# Swaps in a minibinder against a Pirellulaceae carboxypeptidase regulatory-like domain-containing protein

Target, possibly a single domain of the protein: MSHNRILALSPMLLVLVTGCWSSGGPTTYPVKGLVQYEGKPVEDATVTLIPKQSDGRSASGTTNAEGTFEVTTYISPSLQAPGAMPGEYDIVVSKIEVRELDPDLNPQEAQAAFQKLGPPKNLLPKKYRSPNTSGLSVTIENGSPEPLALDLAD

Starting binder, 68 residues: SEEEKEREKKEILQIYKKQLRNIYHEVIDEFREGDGESEEEEDEFFELLEEKEFKAEEEYIEALQEIQ

Computed backbone of the complex, before any changes:
């Protein structure tokens, strides 16, 4: 049974490696969903699944222009596996502003300006950035869950 | 060329976005064994998160300025 062909065909954030995609890794299931805030899709948000079990691994995805995402399990900074492992998860959603400084500043001026800038704004309610406050969760047992509907509100 | 600069800016932005995504995983891993769910531990979680985000944004800004 060719269980792992789907995993080998999911190249989005995976580094291409010499050799085959391993079928001996942890069991994972595809997990996908939609993020909306005030009824509108949210682009470029990071959705992170935080395992409640001590032996679990976190997984994450980034939303596209339609607000949809698929997750990968985090192995290391340079390696991810498709899908998420079975388990119970809290879900957090984060999007912070992307900023630029005046392009005419030299490097020393830019560094000084950056030091004065303060933290970037959260573009979604702060409660969704922490597992303790997000109120979002999913349980994955014997297959992919229904697509996650993450309807964010103030 | 202006086209080359725009391509480089997009690459720098993608690296920054990847760093932001990975930072969450890094902080989660550091706090999972000792996450007591107290208010003080949540404050430490966000302090570390914000520290890593500050450093990542600093690298992003520096990279943008180097191509100007």

Binder helix 1 lies across target strands bearing T46, I50, S60 and V92. Helix 2 runs past target R129, the loop around R99 and the helix carrying F114. All structures and binding outcomes here are predictions, with no experiment behind them. Each candidate is built on and compared with the baseline, the best design so far.

## K17R+E57N+E58D

My read on K17R+E57N+E58D: probably a loss in predicted affinity. R17 keeps the salt bridge to target D44, but N57 loses the one to target R99, and the shorter D58 drops the hydrogen bond to target Q111. Both retreat from target F114, suggesting that glutamate's reach matters. The starting design remains the baseline.

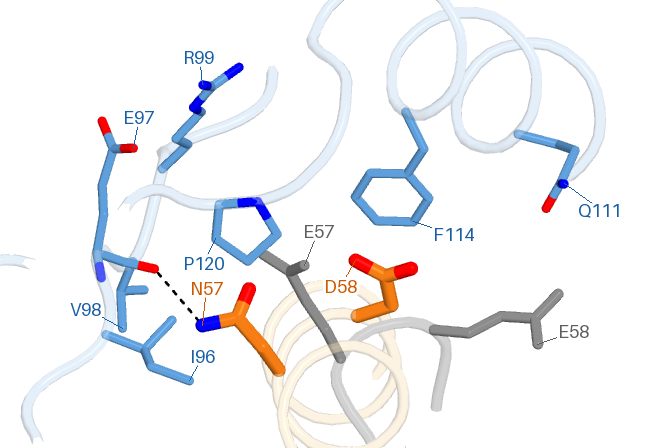
E57N+E58D near target R99, Q111 and F114, with old side chains gray, new ones orange and target residues blue. Here and below, any dashes link polar atoms that lie close in one sampled model; the text goes by what most predictions agree on, which may be fewer bonds.

## K18I+R32Y+E53D

K18I+R32Y+E53D greatly weakens predicted binding. Y32 trades a hydrogen bond to the target G56 backbone for contact with target P131. D53 still pairs with target R129, and I18 has no steady partner. The binder shifts and loses hydrogen bonds to target S58 and Q111, which may explain the drop.

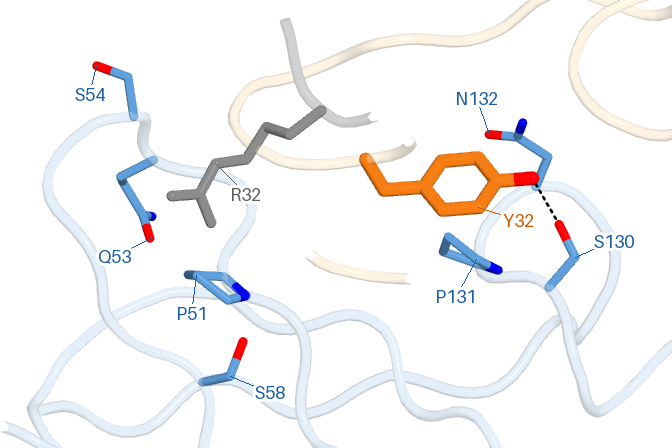
R32Y near target P51, Q53 and P131.

## Y16E+K18V+D29E

Due to Y16E+K18V+D29E, the modelled interaction is severely undermined. No reliable placement emerges. The original side chains only graze the target, so their contacts do not explain the loss.

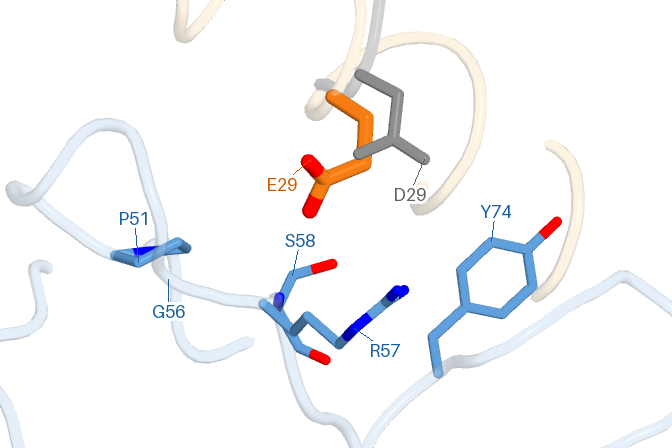
D29E, overlaid on the baseline pose, near target S58 and Y74.

## I28E+R32Y+L64I

I28E+R32Y+L64I in the binder is expected to weaken binding sharply. E28 hydrogen-bonds to target S58 but gives up nonpolar packing against target I50, plausibly a poor exchange. Y32 and I64 lose their predecessors' contacts with target G56 and E100.

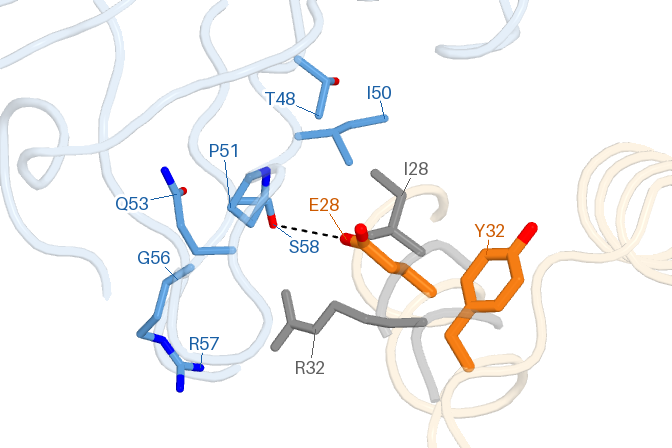
I28E+R32Y near target I50, G56 and S58.

## H25V+F54S+Q65L

Variant H25V+F54S+Q65L is predicted to be affinity-lowering. Valine cannot reproduce histidine's hydrogen bonds to target S58 and S60, and S54 lacks the ring that rests on target F114. L65 finds target L101, P107 and Q111, apparently too little compensation.

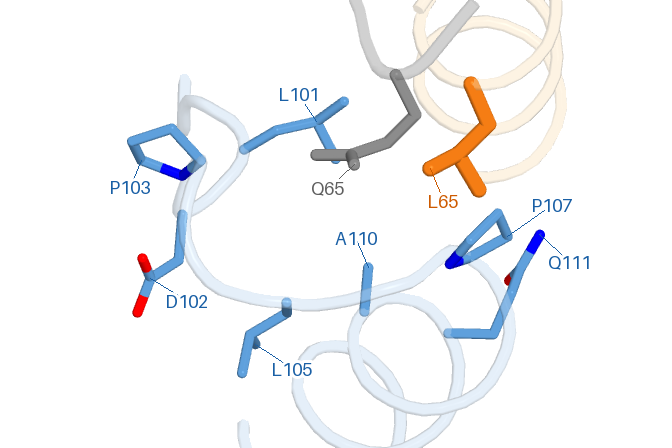
Q65L near target L101, P107 and Q111.

## H25N+I28F+F54W

My read on H25N+I28F+F54W: probably a gain in predicted affinity. N25 preserves the hydrogen bonds to target S58 and S60. F28 extends the packing from target I50 to V92 and P131. W54 keeps target F114, spreads over Q115, G118, P119 and P120, and hydrogen-bonds to the G118 backbone. The larger rings likely cover these mostly nonpolar patches better, though no swap is isolated. This becomes the baseline.

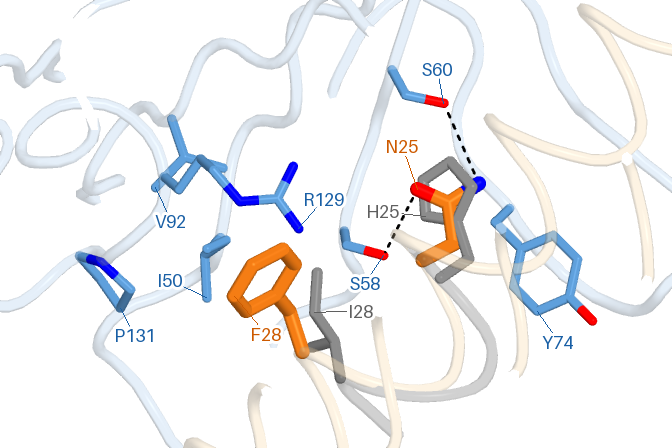
H25N+I28F near target I50, S58, S60, V92 and P131.

## L13F+R32I+E59I

L13F+R32I+E59I greatly weakens computed binding, leaving the binder's position uncertain. In the baseline, L13 and R32 just brush target V98 and P51, and E59 has no steady partner. These contacts offer no clear cause.

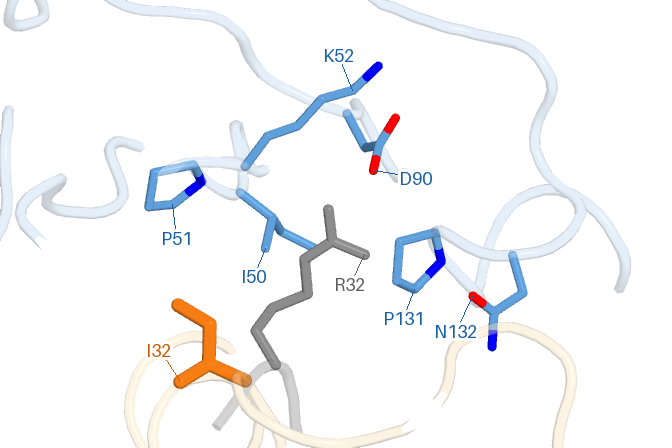
R32I, overlaid on the baseline pose, near target P51 and P131.

## F28I+E50H+E57R

Due to F28I+E50H+E57R, the predicted interaction is badly undermined, with no dependable pose. F28I removes the ring touching target I50, V92 and P131, while E50H alters only a glancing contact. E57R puts a positive charge where target R99 has an acidic partner, so repulsion is plausible.

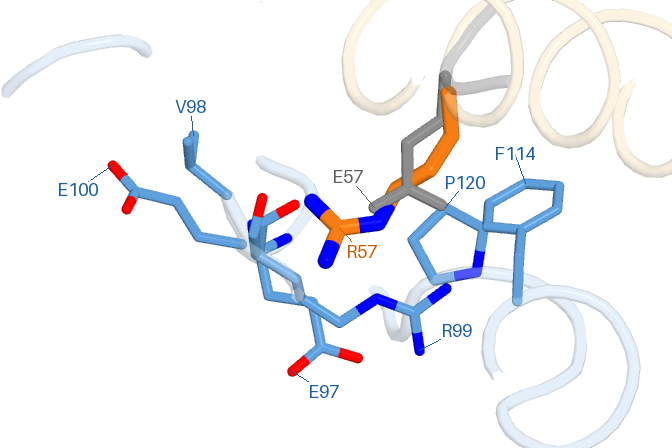
E57R, overlaid on the baseline pose, near target R99 and F114.

## Y24K+E26P+E42P

Y24K+E26P+E42P in the binder is predicted to weaken binding drastically, and the pose is unresolved. The swaps remove a ring lying on target T46 and S94, along with side chains that hydrogen-bond to target Y74 and S130. Proline, lacking a backbone amide hydrogen, may also disrupt both binder helices.

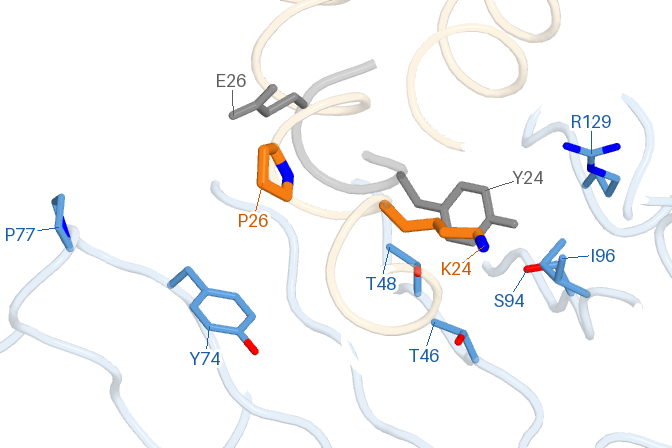
Y24K+E26P with target T46, Y74 and S94.

## E26D+E42M+E57D

Variant E26D+E42M+E57D is modelled as strongly affinity-lowering, without a trustworthy placement. The aspartates retain the charge but may fall short of target Y74 and R99. Methionine is a poor substitute for E42 in its hydrogen bond to target S130.

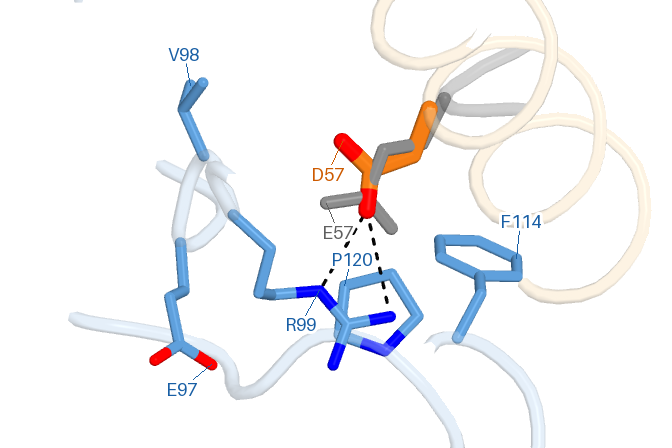
E57D with target R99, F114 and P120.

## L13A+Y16N+Y24E

My read on L13A+Y16N+Y24E: probably a large loss in predicted affinity. A13 and N16 shed faint contacts with target V98 and I96. E24 still touches target T46 and hydrogen-bonds to T48 and S94, but those bonds may not repay replacing a broad ring with a charge that prefers water.

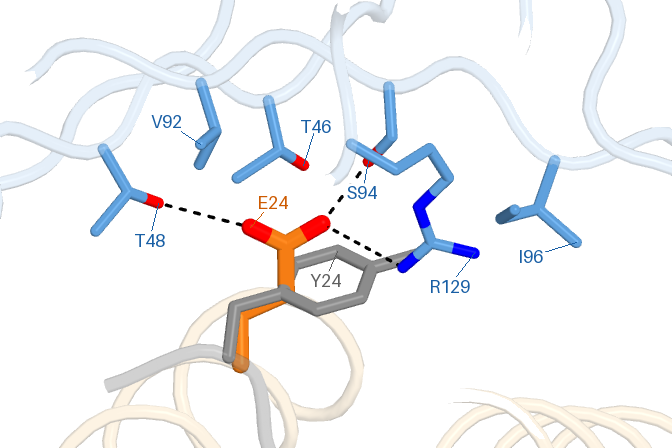
Y24E near target T46, T48 and S94.

## R21S+W54M+E57V

R21S+W54M+E57V sharply weakens predicted binding. S21 only skims the target strands on which arginine lies. M54 retains target P119 and P120 but loses F114, Q115 and G118. V57 exchanges the salt bridge to target R99 for packing against I96 and V98. Both binder helices thus appear to lose support.

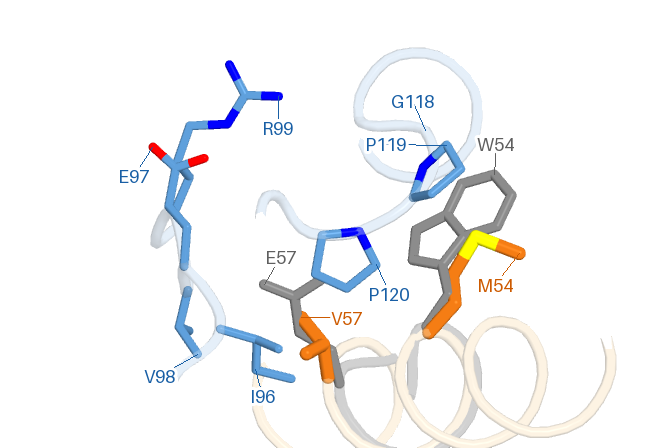
W54M+E57V near target I96, V98, R99, P119 and P120.

## D29S+R32Y+E57M

Due to D29S+R32Y+E57M, the computed interaction is heavily undermined, and no arrangement is convincing. Binder D29 and R32 make only marginal contacts in the baseline, so the clearest suspect is neutral M57, which cannot form a salt bridge with target R99.

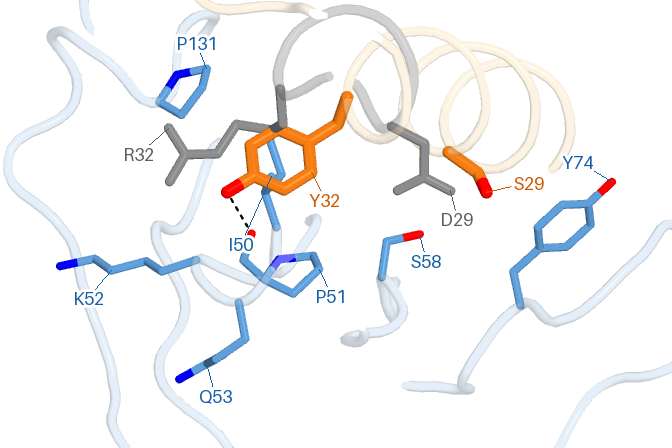
D29S+R32Y, overlaid on the baseline pose, near target P51 and S58.

## F46Y+E53Q+Q68N

F46Y+E53Q+Q68N in the binder is expected to weaken binding. Y46 adds a hydrogen bond to the target R129 backbone, and N68 touches target P103. Q53 stays against target I96 but loses the salt bridge to R129, which may outweigh those additions.

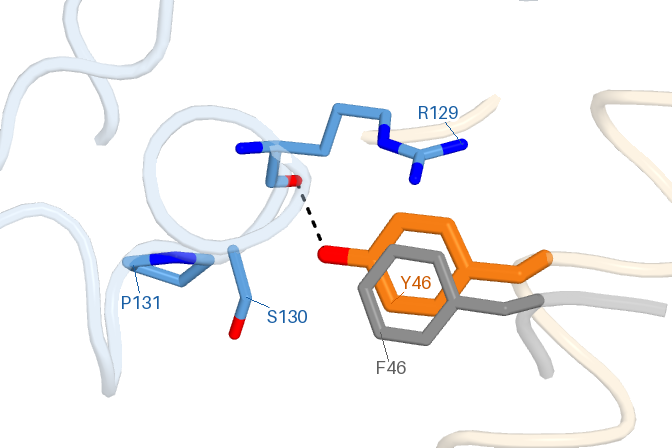
F46Y near target R129, S130 and P131.

## R21E+E42R+Q68H

Variant R21E+E42R+Q68H is predicted to be roughly affinity-preserving. Despite its reversed charge, E21 keeps the packing on target T46 and G61 and the hydrogen bond to T62, adding one to S60. Reach and polarity may matter more here than charge. R42 loses the bond to target S130, and H68 remains unengaged. The swaps are not carried forward.

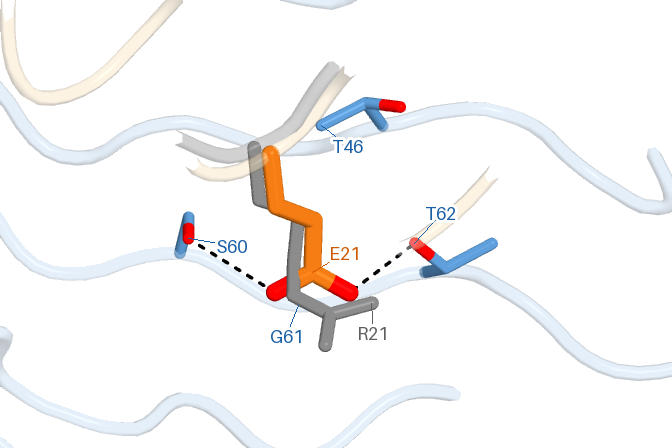
R21E near target T46, S60, G61 and T62.

## R21L+F28L+E53I

My read on R21L+F28L+E53I: probably a large loss in predicted affinity, with no settled pose. The nonpolar L21 and I53 cannot supply the hydrogen bond to target T62 or the salt bridge to target R129. L28 may also cover its patch less fully than phenylalanine.

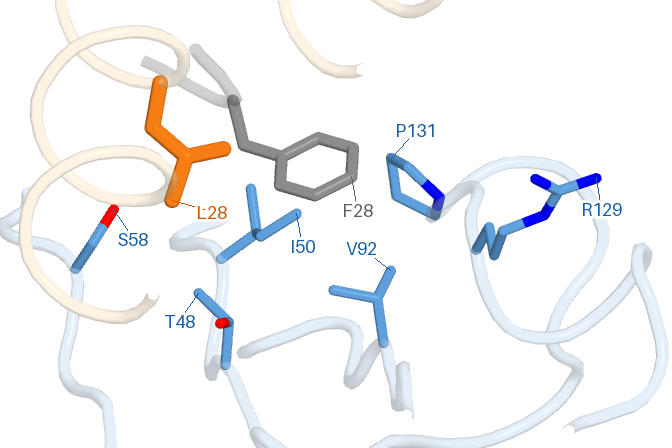
F28L with target I50, V92 and P131.

## L13F+F45R+E62F

L13F+F45R+E62F strengthens predicted binding. Three positions with little or no contact now engage: F13 lies against target D44 and V98, R45 hydrogen-bonds to target S130, and F62 covers target A110, Q111 and F114. The wider interface likely helps, but credit cannot be divided, and L13F also appears in an earlier candidate that fares much worse. All three swaps are kept.

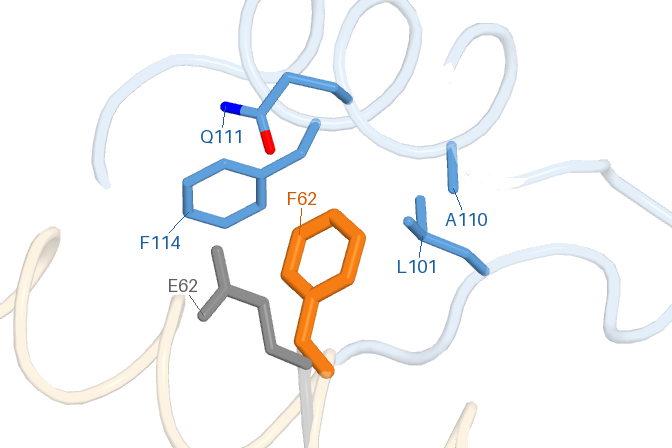
E62F near target A110, Q111 and F114.

## L13F+H25N+I28F+F45R+F54W+E62F

The best design overall carries these six swaps. Its interface is confidently modelled, and it is predicted to bind better than the start.

Final binder: SEEEKEREKKEIFQIYKKQLRNIYNEVFDEFREGDGESEEEEDERFELLEEKEWKAEEEYIFALQEIQ

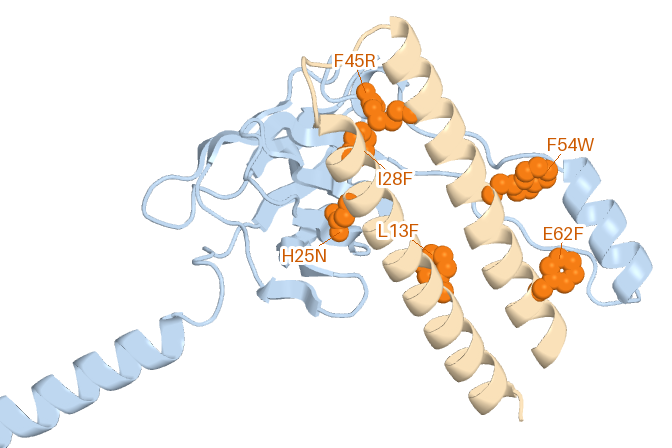
The final complex, with the target pale blue, the binder pale orange and side chains changed from the start as orange spheres.

## What this target wants from a binder

The predictions favor broad aromatic side chains over the target's nonpolar patches: binder F28 on target I50, V92 and P131, binder W54 between target F114 and P120, and binder F62 on the target F114 helix. Binder F13, Y24 and F46 supply further packing.

Around these, they favor glutamates at binder 53 and 57, facing target R129 and R99, and a hydrogen-bonding side chain such as asparagine at binder 25 for target S58 and S60. Binder 21 appears to accept a long polar side chain of either charge, while binder E26, R45 and E58 bond to target Y74, S130 and Q111.

The predictions argue against shortening, neutralizing or reversing binder E57, putting a charge at 24 or 28, shrinking 28 or 54, and placing proline in the helices. Every candidate replacing binder R32 also fares much worse. Because the swaps always come in threes, these preferences remain inferences from combinations.